# Editing an antibody Fv against a Clostridium nucleotidyltransferase domain protein

The starting design was an antibody Fv modelled against a largely helical surface of a polymerase beta nucleotidyltransferase domain-containing protein from Clostridium. All structures and binding outcomes here were computed, not measured.

Target sequence: MFKEEYSLQFDNEEVIHKIKEYMYNKDNIASTYIFGSFGTEDFTNKSDIDIAILTNKDITYSECLIINSELEDIIGIPIDLNNIRSLPEYIQVQVIMENRQLFSKDDILEEKYLNVLNHWIKTELPFWKKLMTAN

Starting design: VH: EVQLVQSGAEVKKPGSSVKVSCKASGGTLSDVVISWVRQAPGQGLEWMGGIDPTFGTANYAQKFQGRVTITADESTSTAYMELSSLRSEDTAVYYCARYSLDQDDKNTVSWGQGTLVTVSS VL: NFMLTQPHSVSESPGKTVTISCTRSSGGDPDAIIYWYQQRPGSAPTTVIYRNDNRSSGVPDRFSGSIDSSSNSASLTISGLKTEDEADYYCQSIDSSADTIVFGGGTKLTVL

Predicted structure:
Amino acid sequence: MFKEEYSLQFDNEEVIHKIKEYMYNKDNIASTYIFGSFGTEDFTNKSDIDIAILTNKDITYSECLIINSELEDIIGIPIDLNNIRSLPEYIQVQVIMENRQLFSKDDILEEKYLNVLNHWIKTELPFWKKLMTAN
Amino acid sequence: EVQLVQSGAEVKKPGSSVKVSCKASGGTLSDVVISWVRQAPGQGLEWMGGIDPTFGTANYAQKFQGRVTITADESTSTAYMELSSLRSEDTAVYYCARYSLDQDDKNTVSWGQGTLVTVSS
Amino acid sequence: NFMLTQPHSVSESPGKTVTISCTRSSGGDPDAIIYWYQQRPGSAPTTVIYRNDNRSSGVPDRFSGSIDSSSNSASLTISGLKTEDEADYYCQSIDSSADTIVFGGGTKLTVL
């Protein structure tokens, strides 16, 4: 079973629109972000589209897998869907710093999430960053 | 869920070295930091150093710089702490602790069972 | 380097409420994130509170953490005390400016 390759014939803006429309209509999804190589020169026909979501209520791994599979069926490109809170915090920082938000339905929830992350950035990240640098 | 299993108790002579292992089971050592913390009899907790096994970079408390070496083997999910030039005041229980960088992980810090190292003449 | 200062011991009767303080000395970021650990005699520590006020898995609602930035302190509050709560409690923070993890000296809780 191989999903390493798919058709290269796609329009980035059409793909983004399909993702946004699908995710916006999911009640538990408050915000959606794209990160990583999609839309850059490094994206290939073997690449996944990296997506992070912020949810109103806790989401299980099984629920994420269902959403992932449904979205892949719609757009025809492999998807790597992530609950943003379950990503390592340094990856959460990457997602936010890349600043490719598709939408936010609940600005208060998002502000609360960002405040927690910003506090971690100020207090703990400098310590962890030294460990995350290869020798 | 993820369990940290440490190597067994050791009795050492002054001037020798000890190497304690900490193996993660039920998971991997990716996206975590392994810290080493010791506790002398009747005393509190004292951080010795830590390592991110993915990057292999270790950081050490200044008190132990030069005597402690912390390493990890991500392929076997095992971290190691080696303390050299042992003295009687190094008699302690040595713990490994797994710090998860996952915001949703309600077990953000998990502890190994501890390894008693006794340094006596 | 900052220090985390805890009372050496606290005691209270079953059913009552106790608060264990963790006060940071000068230096570092006044908003440092605080963790709380419980250690029963002969056992490894277990995590009670992570990142100031979040309960670890399996920790009863009667345990709570709080921060008072104006006094550079954190508190662990245990309501409805039970004899099983008798243990040593440690606070912990990261001192990023000194590249170190700092533990408080520990507090022995006795439930009378």
């Amino acid at each position: 079973m191989f999903k390493e390759e798919y058709s290269l014939q796609f329009d980035n803006e059409e793909v983004i629109h399909k993702i946004k429309e699908y995710m916006y209509n999911k009640d538990n999804i408050a915000s959606t972000y794209i990160f990583g190589s999609f839309g850059t020169e490094d994206f290939t026909n073997k690449s996944d589209i990296d997506i992070a979501i912020l949810t109103n209520k806790d989401i299980t791994y099984s629920e994420c897998l269902i959403i992932n599979s449904e979205l892949e069926d719609i757009i025809g490109i492999p998807i790597d869907l992530n609950n943003i809170r379950s990503l390592p915090e340094y990856i959460q920082v990457q997602v936010i710093m890349e600043n490719r938000q598709l939408f936010s339905k609940d600005d208060i929830l998002e502000e609360k999430y960002l405040n927690v992350l910003n506090h971690w950035i100020k207090t703990e990240l400098p310590f962890w960053k030294k460990l995350m640098t290869a020798n | 869920e993820v369990q940290l299993v440490q190597s067994g108790a050791e009795v050492k002579k002054p001037g020798s070295s000890v190497k304690v292992s900490c193996k993660a089971s039920g998971g991997t050592l990716s996206d975590v930091v392994i810290s080493w913390v010791r506790q002398a009899p009747g005393q509190g907790l004292e951080w010795m150093g830590g390592i991110d096994p993915t990057f292999g970079t270790a950081n050490y408390a200044q008190k132990f710089q030069g005597r402690v070496t912390i390493t990890a083997d991500e392929s076997t999910s095992t971290a190691y702490m080696e303390l050299s030039s042992l003295r009687s005041e190094d008699t302690a229980v040595y713990y490994c602790a797994r710090y998860s960088l996952d915001q949703d992980d309600k077990n953000t810090v998990s502890w190994g069972q501890g390894t008693l190292v006794t340094v006596s003449s | 380097n900052f220090m985390l200062t805890q009372p050496h011991s606290v005691s209270e009767s079953p059913g009552k409420t106790v608060t264990i303080s963790c006060t940071r000395s000068s230096g570092g970021d006044p908003d440092a994130i605080i963790y709380w650990y419980q250690q029963r005699p002969g056992s490894a520590p277990t995590t009670v509170i992570y990142r100031n006020d979040n309960r670890s898995s399996g920790v009863p609602d009667r345990f709570s953490g709080s921060i008072d930035s104006s006094s550079n302190s954190a508190s662990l509050t245990i309501s409805g005390l039970k004899t099983e709560d008798e243990a040593d409690y440690y606070c912990q923070s990261i001192d990023s400016s000194a590249d170190t993890i700092v533990f408080g000296g520990g507090t022995k809780l006795t439930v009378l």

Numbering runs sequentially along each chain, without an antibody numbering scheme. Heavy CDR-H3 lay along target R85 to Y90 and reached target W128, while heavy CDR-H2 covered target L131 to T133. Light CDR-L1 and CDR-L3 followed the target's helical stretch from H119 to K130. Salt bridges joined light R51 to target E89 and light D99 to target K130.

## Heavy F55→R + light I33→L

Per the model, heavy F55→R + light I33→L probably lowered affinity. Heavy F55 had rested against target M132, and light I33 against target H119, W120, T123 and E124. The mutant could not be placed reliably, and neither edit could be blamed alone.

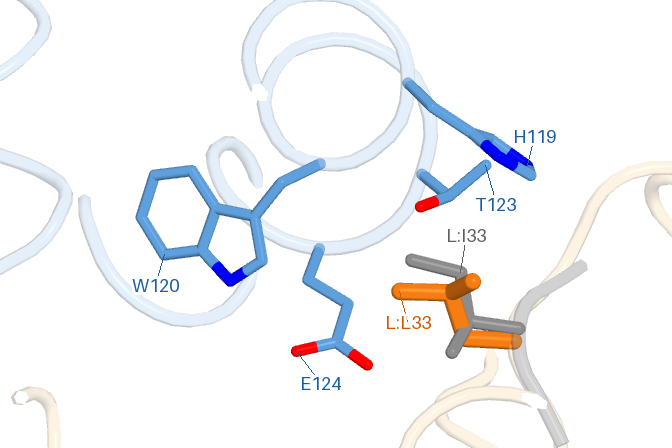
Light I33→L, with the old side chain gray, the new one orange, and target H119, W120, T123 and E124 blue. Throughout, dashed lines are the polar contacts of just the one model drawn; only those that persist from model to model count as bonds in the text.

## Light D99→G

Incorporating light D99→G was predicted to reduce affinity. The aspartate had paired with target K130, and glycine has no side chain to do so. Losing that salt bridge was the likely cause, although the mutant's pose was uncertain.

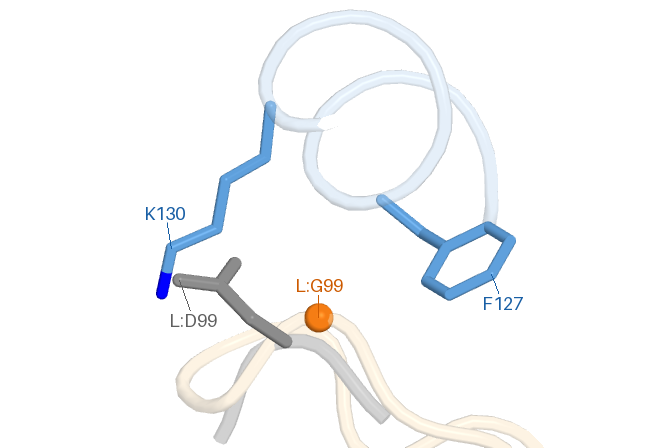
Light D99→G beside target F127 and K130.

## Heavy D102→V

Heavy D102→V was computed to stabilize binding. Aspartate had touched target S86, whereas valine also reached target L87 and P88, suggesting that this loop suited a nonpolar neighbour. Heavy Q103 shifted from target R85 toward E89, and heavy D104 lost its hydrogen bond to target N83. This mutant became the best design so far.

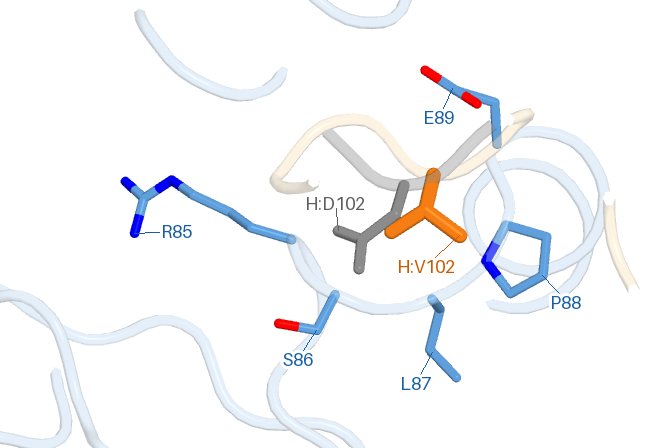
Heavy D102→V along target R85 to E89.

## Heavy V102→W

Following heavy V102→W, the complex showed impaired predicted binding. Valine's fit against target S86, L87 and P88 gave way to an unresolved pose. The site probably preferred a compact nonpolar group to a bulky ring, and valine stayed.

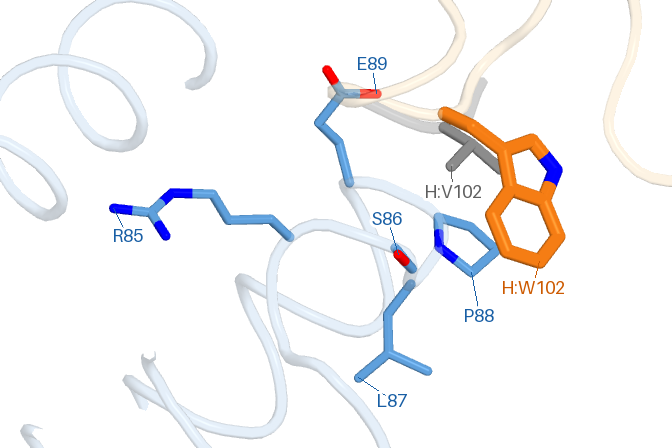
Heavy V102→W along target R85 to E89.

## Heavy A58→S

The model suggested that heavy A58→S left affinity about the same. Both side chains only grazed target L131, so the added hydroxyl presumably had little to act on. The edit was not kept.

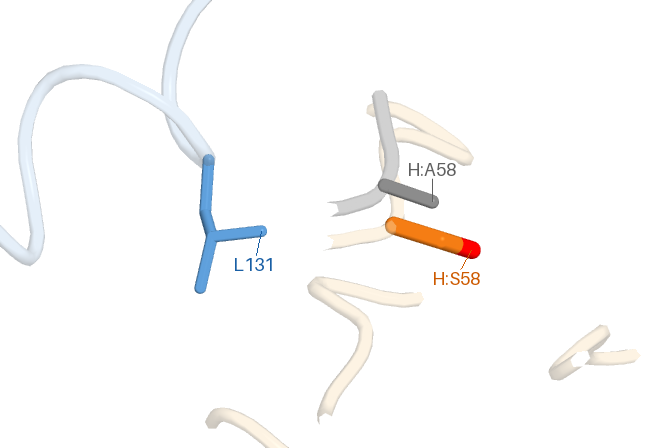
Heavy A58→S near target L131.

## Light I94→L

Light I94→L was predicted to reduce affinity sharply. Isoleucine had nestled against target E124, F127 and W128, and no dependable pose emerged with leucine. Because these residues differ in branching but not size, shape probably mattered against the aromatic patch.

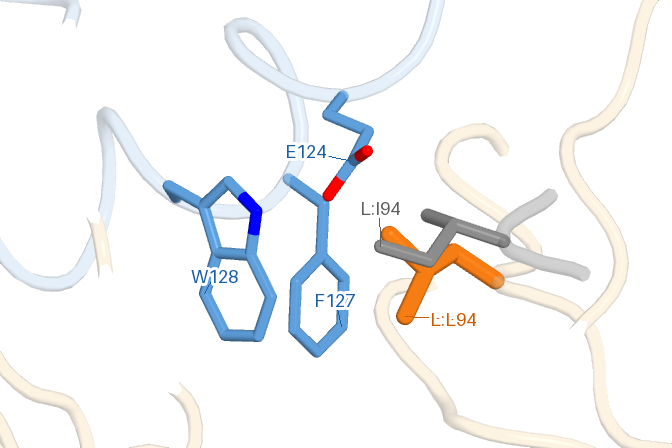
Light I94→L with target E124, F127 and W128.

## Light D29→Y + light S96→N

The computed verdict on light D29→Y + light S96→N was strongly destabilizing. Light D29 had only brushed target K122 and T123, while light S96 had hydrogen-bonded to the target T123 backbone and touched target P126. Either larger residue might have crowded the helix, but the mutant's placement was too uncertain to tell.

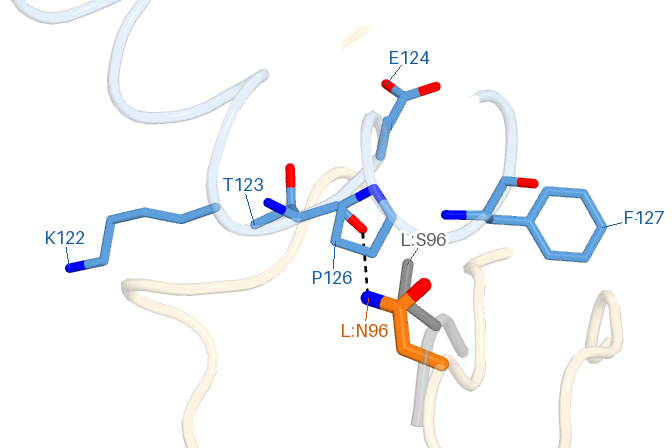
Light S96→N near target K122, T123 and P126.

## Heavy Q103→K

After heavy Q103→K, modelled binding was greatly impaired. Glutamine had lain against target E89 and hydrogen-bonded to it through its own backbone. Lysine might seem a natural partner for glutamate, yet no reliable pose formed, and the contacts did not explain the loss.

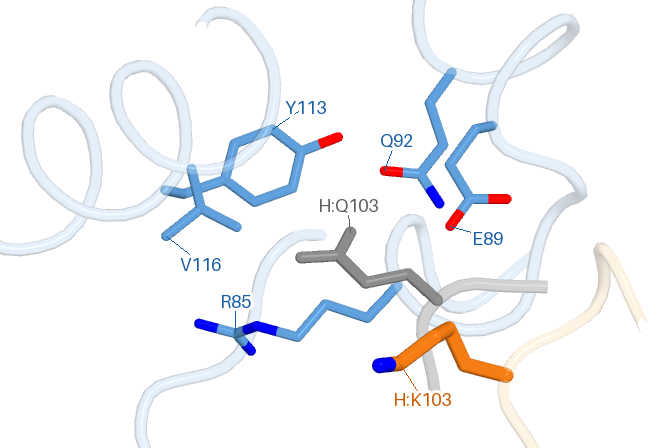
Heavy Q103→K, laid onto the earlier design's pose, with target R85, E89, Q92, Y113 and V116.

## Light S96→W

Per the model, light S96→W probably lowered affinity steeply. Serine's hydroxyl had bonded to the target T123 backbone, close to target P126. The mutant's position was unclear, but so close an approach plausibly left no room for tryptophan.

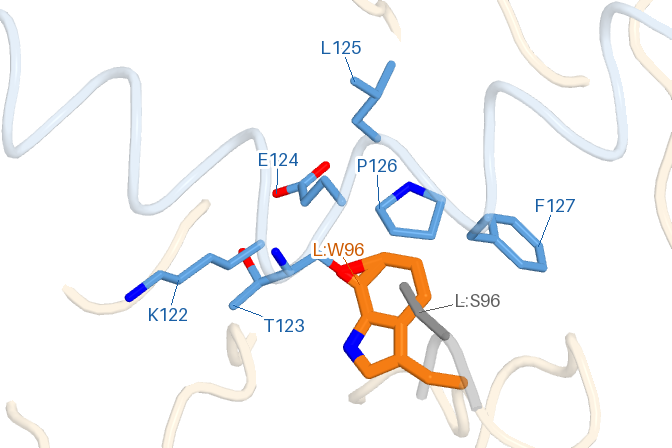
Light S96→W along target K122 to F127.

## Light I33→Y

Incorporating light I33→Y was predicted to boost affinity. Tyrosine met target H119, W120 and E124, as isoleucine had, while light Y35 lost packing against target E124 and light S96 against target P126. The contacts alone did not explain the gain, though the broader ring may have covered the patch better. The edit joined heavy V102 in the best design so far.

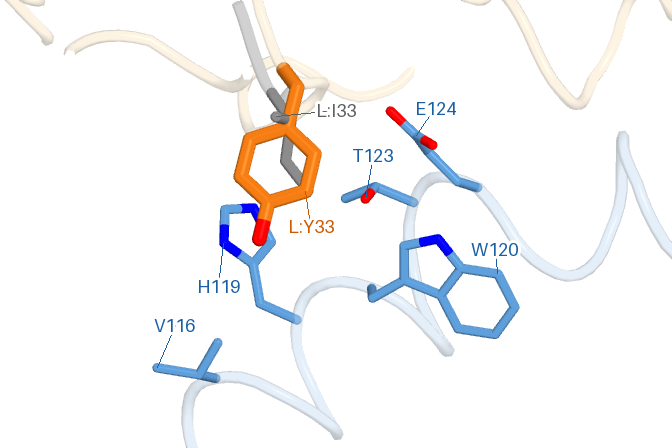
Light I33→Y with target H119, W120 and E124.

## Light Y33→H

Light Y33→H was computed to be strongly destabilizing for binding. Tyrosine had covered target H119, W120 and E124, but the histidine mutant found no convincing placement. Its smaller, more polar ring probably offered too little packing surface, and tyrosine stayed.

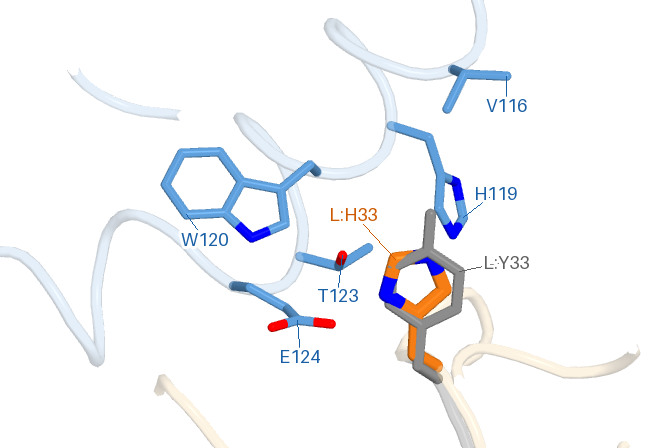
Light Y33→H with target H119, W120 and E124.

## Heavy L101→F + heavy T108→K

Following heavy L101→F + heavy T108→K, the complex showed improved predicted binding. Leucine had contacted target Y90 and W128. Phenylalanine added target P88, W120 and M132 and kept the backbone hydrogen bond to target E89. Lysine formed a salt bridge with that glutamate, where threonine had made no lasting contact.

Heavy Y99 also gained hydrogen bonds to target W120 and E124, heavy Q103 regained target R85, and heavy V102 lost target P88. Fuller packing and charge pairing could each have helped, and both edits entered the best design so far.

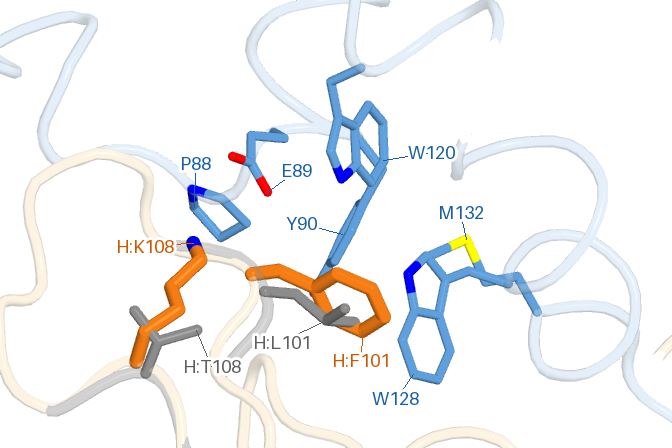
Heavy L101→F + heavy T108→K with target P88, E89, Y90, W120, W128 and M132.

## Heavy F101→A

The model indicated that heavy F101→A lowered affinity greatly. Alanine kept target P88 and the backbone bond to target E89 but lost target Y90, W120, W128 and M132. Heavy Y99 also lost its bond to target W120. A new salt bridge from light R51 to target E124 apparently could not offset the emptied hydrophobic pocket.

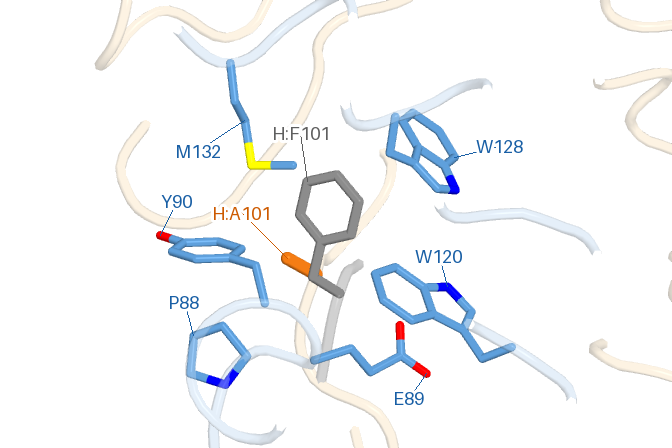
Heavy F101→A with target P88, Y90, W120, W128 and M132.

## Heavy S100→K + heavy F101→N

Incorporating heavy S100→K + heavy F101→N was predicted to reduce affinity. Serine had skimmed target E89, and lysine found no steady partner. Asparagine touched target W120 and W128, hydrogen-bonding to the latter, but gave up target P88, Y90 and M132. Heavy D104 also let go of target S86. This pair alone could not separate the edits' effects.

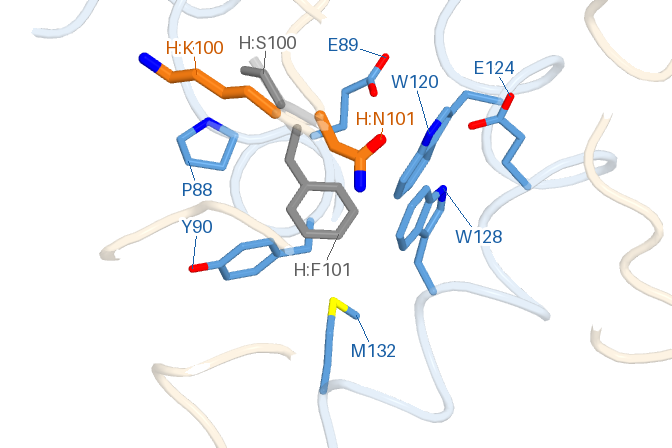
Heavy S100→K + heavy F101→N with target E89, Y90, W120 and W128.

## Heavy F101→N

On its own, heavy F101→N was computed to destabilize binding. The backbone bond to target E89 survived, but phenylalanine's packing vanished, as did hydrogen bonds from heavy D31 to target Y90 and heavy Y99 to target W120. Asparagine thus sufficed for a loss without heavy K100, probably being too small and polar for the pocket.

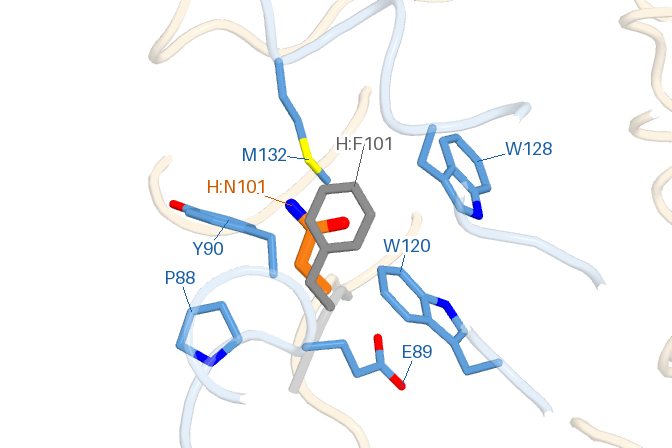
Heavy F101→N with target E89, Y90, W120 and W128.

## Heavy N107→D

Following heavy N107→D, predicted binding was essentially unchanged. Neither residue held a lasting target contact, which probably explained the tolerance, although heavy Q103 lost a hydrogen bond to target Q92. The edit was not kept.

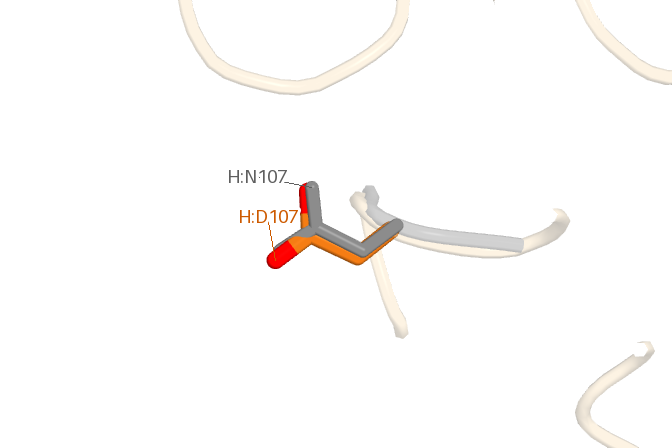
Heavy N107→D, with no target residue near enough to draw.

## What the target wants from a binder

The best design overall carried heavy L101→F + heavy D102→V + heavy T108→K + light I33→Y. Its predicted binding was far better than the start's, with a confidently modelled interface.

Final design: VH: EVQLVQSGAEVKKPGSSVKVSCKASGGTLSDVVISWVRQAPGQGLEWMGGIDPTFGTANYAQKFQGRVTITADESTSTAYMELSSLRSEDTAVYYCARYSFVQDDKNKVSWGQGTLVTVSS VL: NFMLTQPHSVSESPGKTVTISCTRSSGGDPDAYIYWYQQRPGSAPTTVIYRNDNRSSGVPDRFSGSIDSSSNSASLTISGLKTEDEADYYCQSIDSSADTIVFGGGTKLTVL

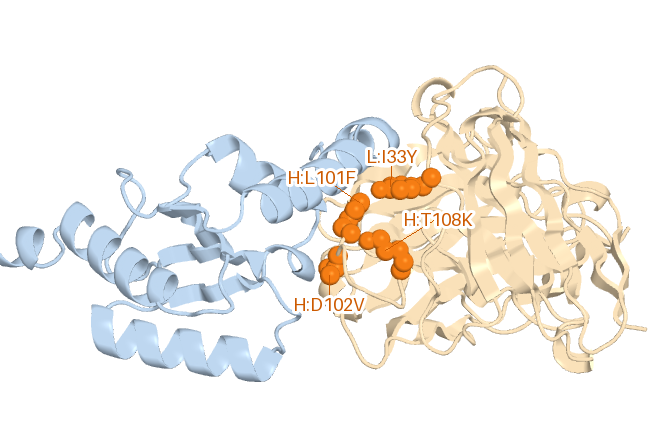
The whole final complex, with the target pale blue, the binder pale orange and the side chains that differ from the start as orange spheres.

The predictions favored a large aromatic residue at heavy 101, filling the pocket of target P88, Y90, W120, W128 and M132, beside a compact nonpolar residue at heavy 102 and glutamine at heavy 103. Lysine at heavy 108 complemented target E89, though its contribution was never isolated.

On the light chain, they favored tyrosine at 33 against target H119 and W120, isoleucine at 94 against target F127 and W128, a small hydrogen-bonding serine at 96 by the target T123 backbone, and aspartate at 99 opposite target K130.

They disfavored small or polar residues at heavy 101, tryptophan at heavy 102 or light 96, lysine at heavy 103, histidine at light 33, leucine at light 94 and glycine at light 99. Conservative edits at heavy 58 and 107, outside the main contacts, made little predicted difference.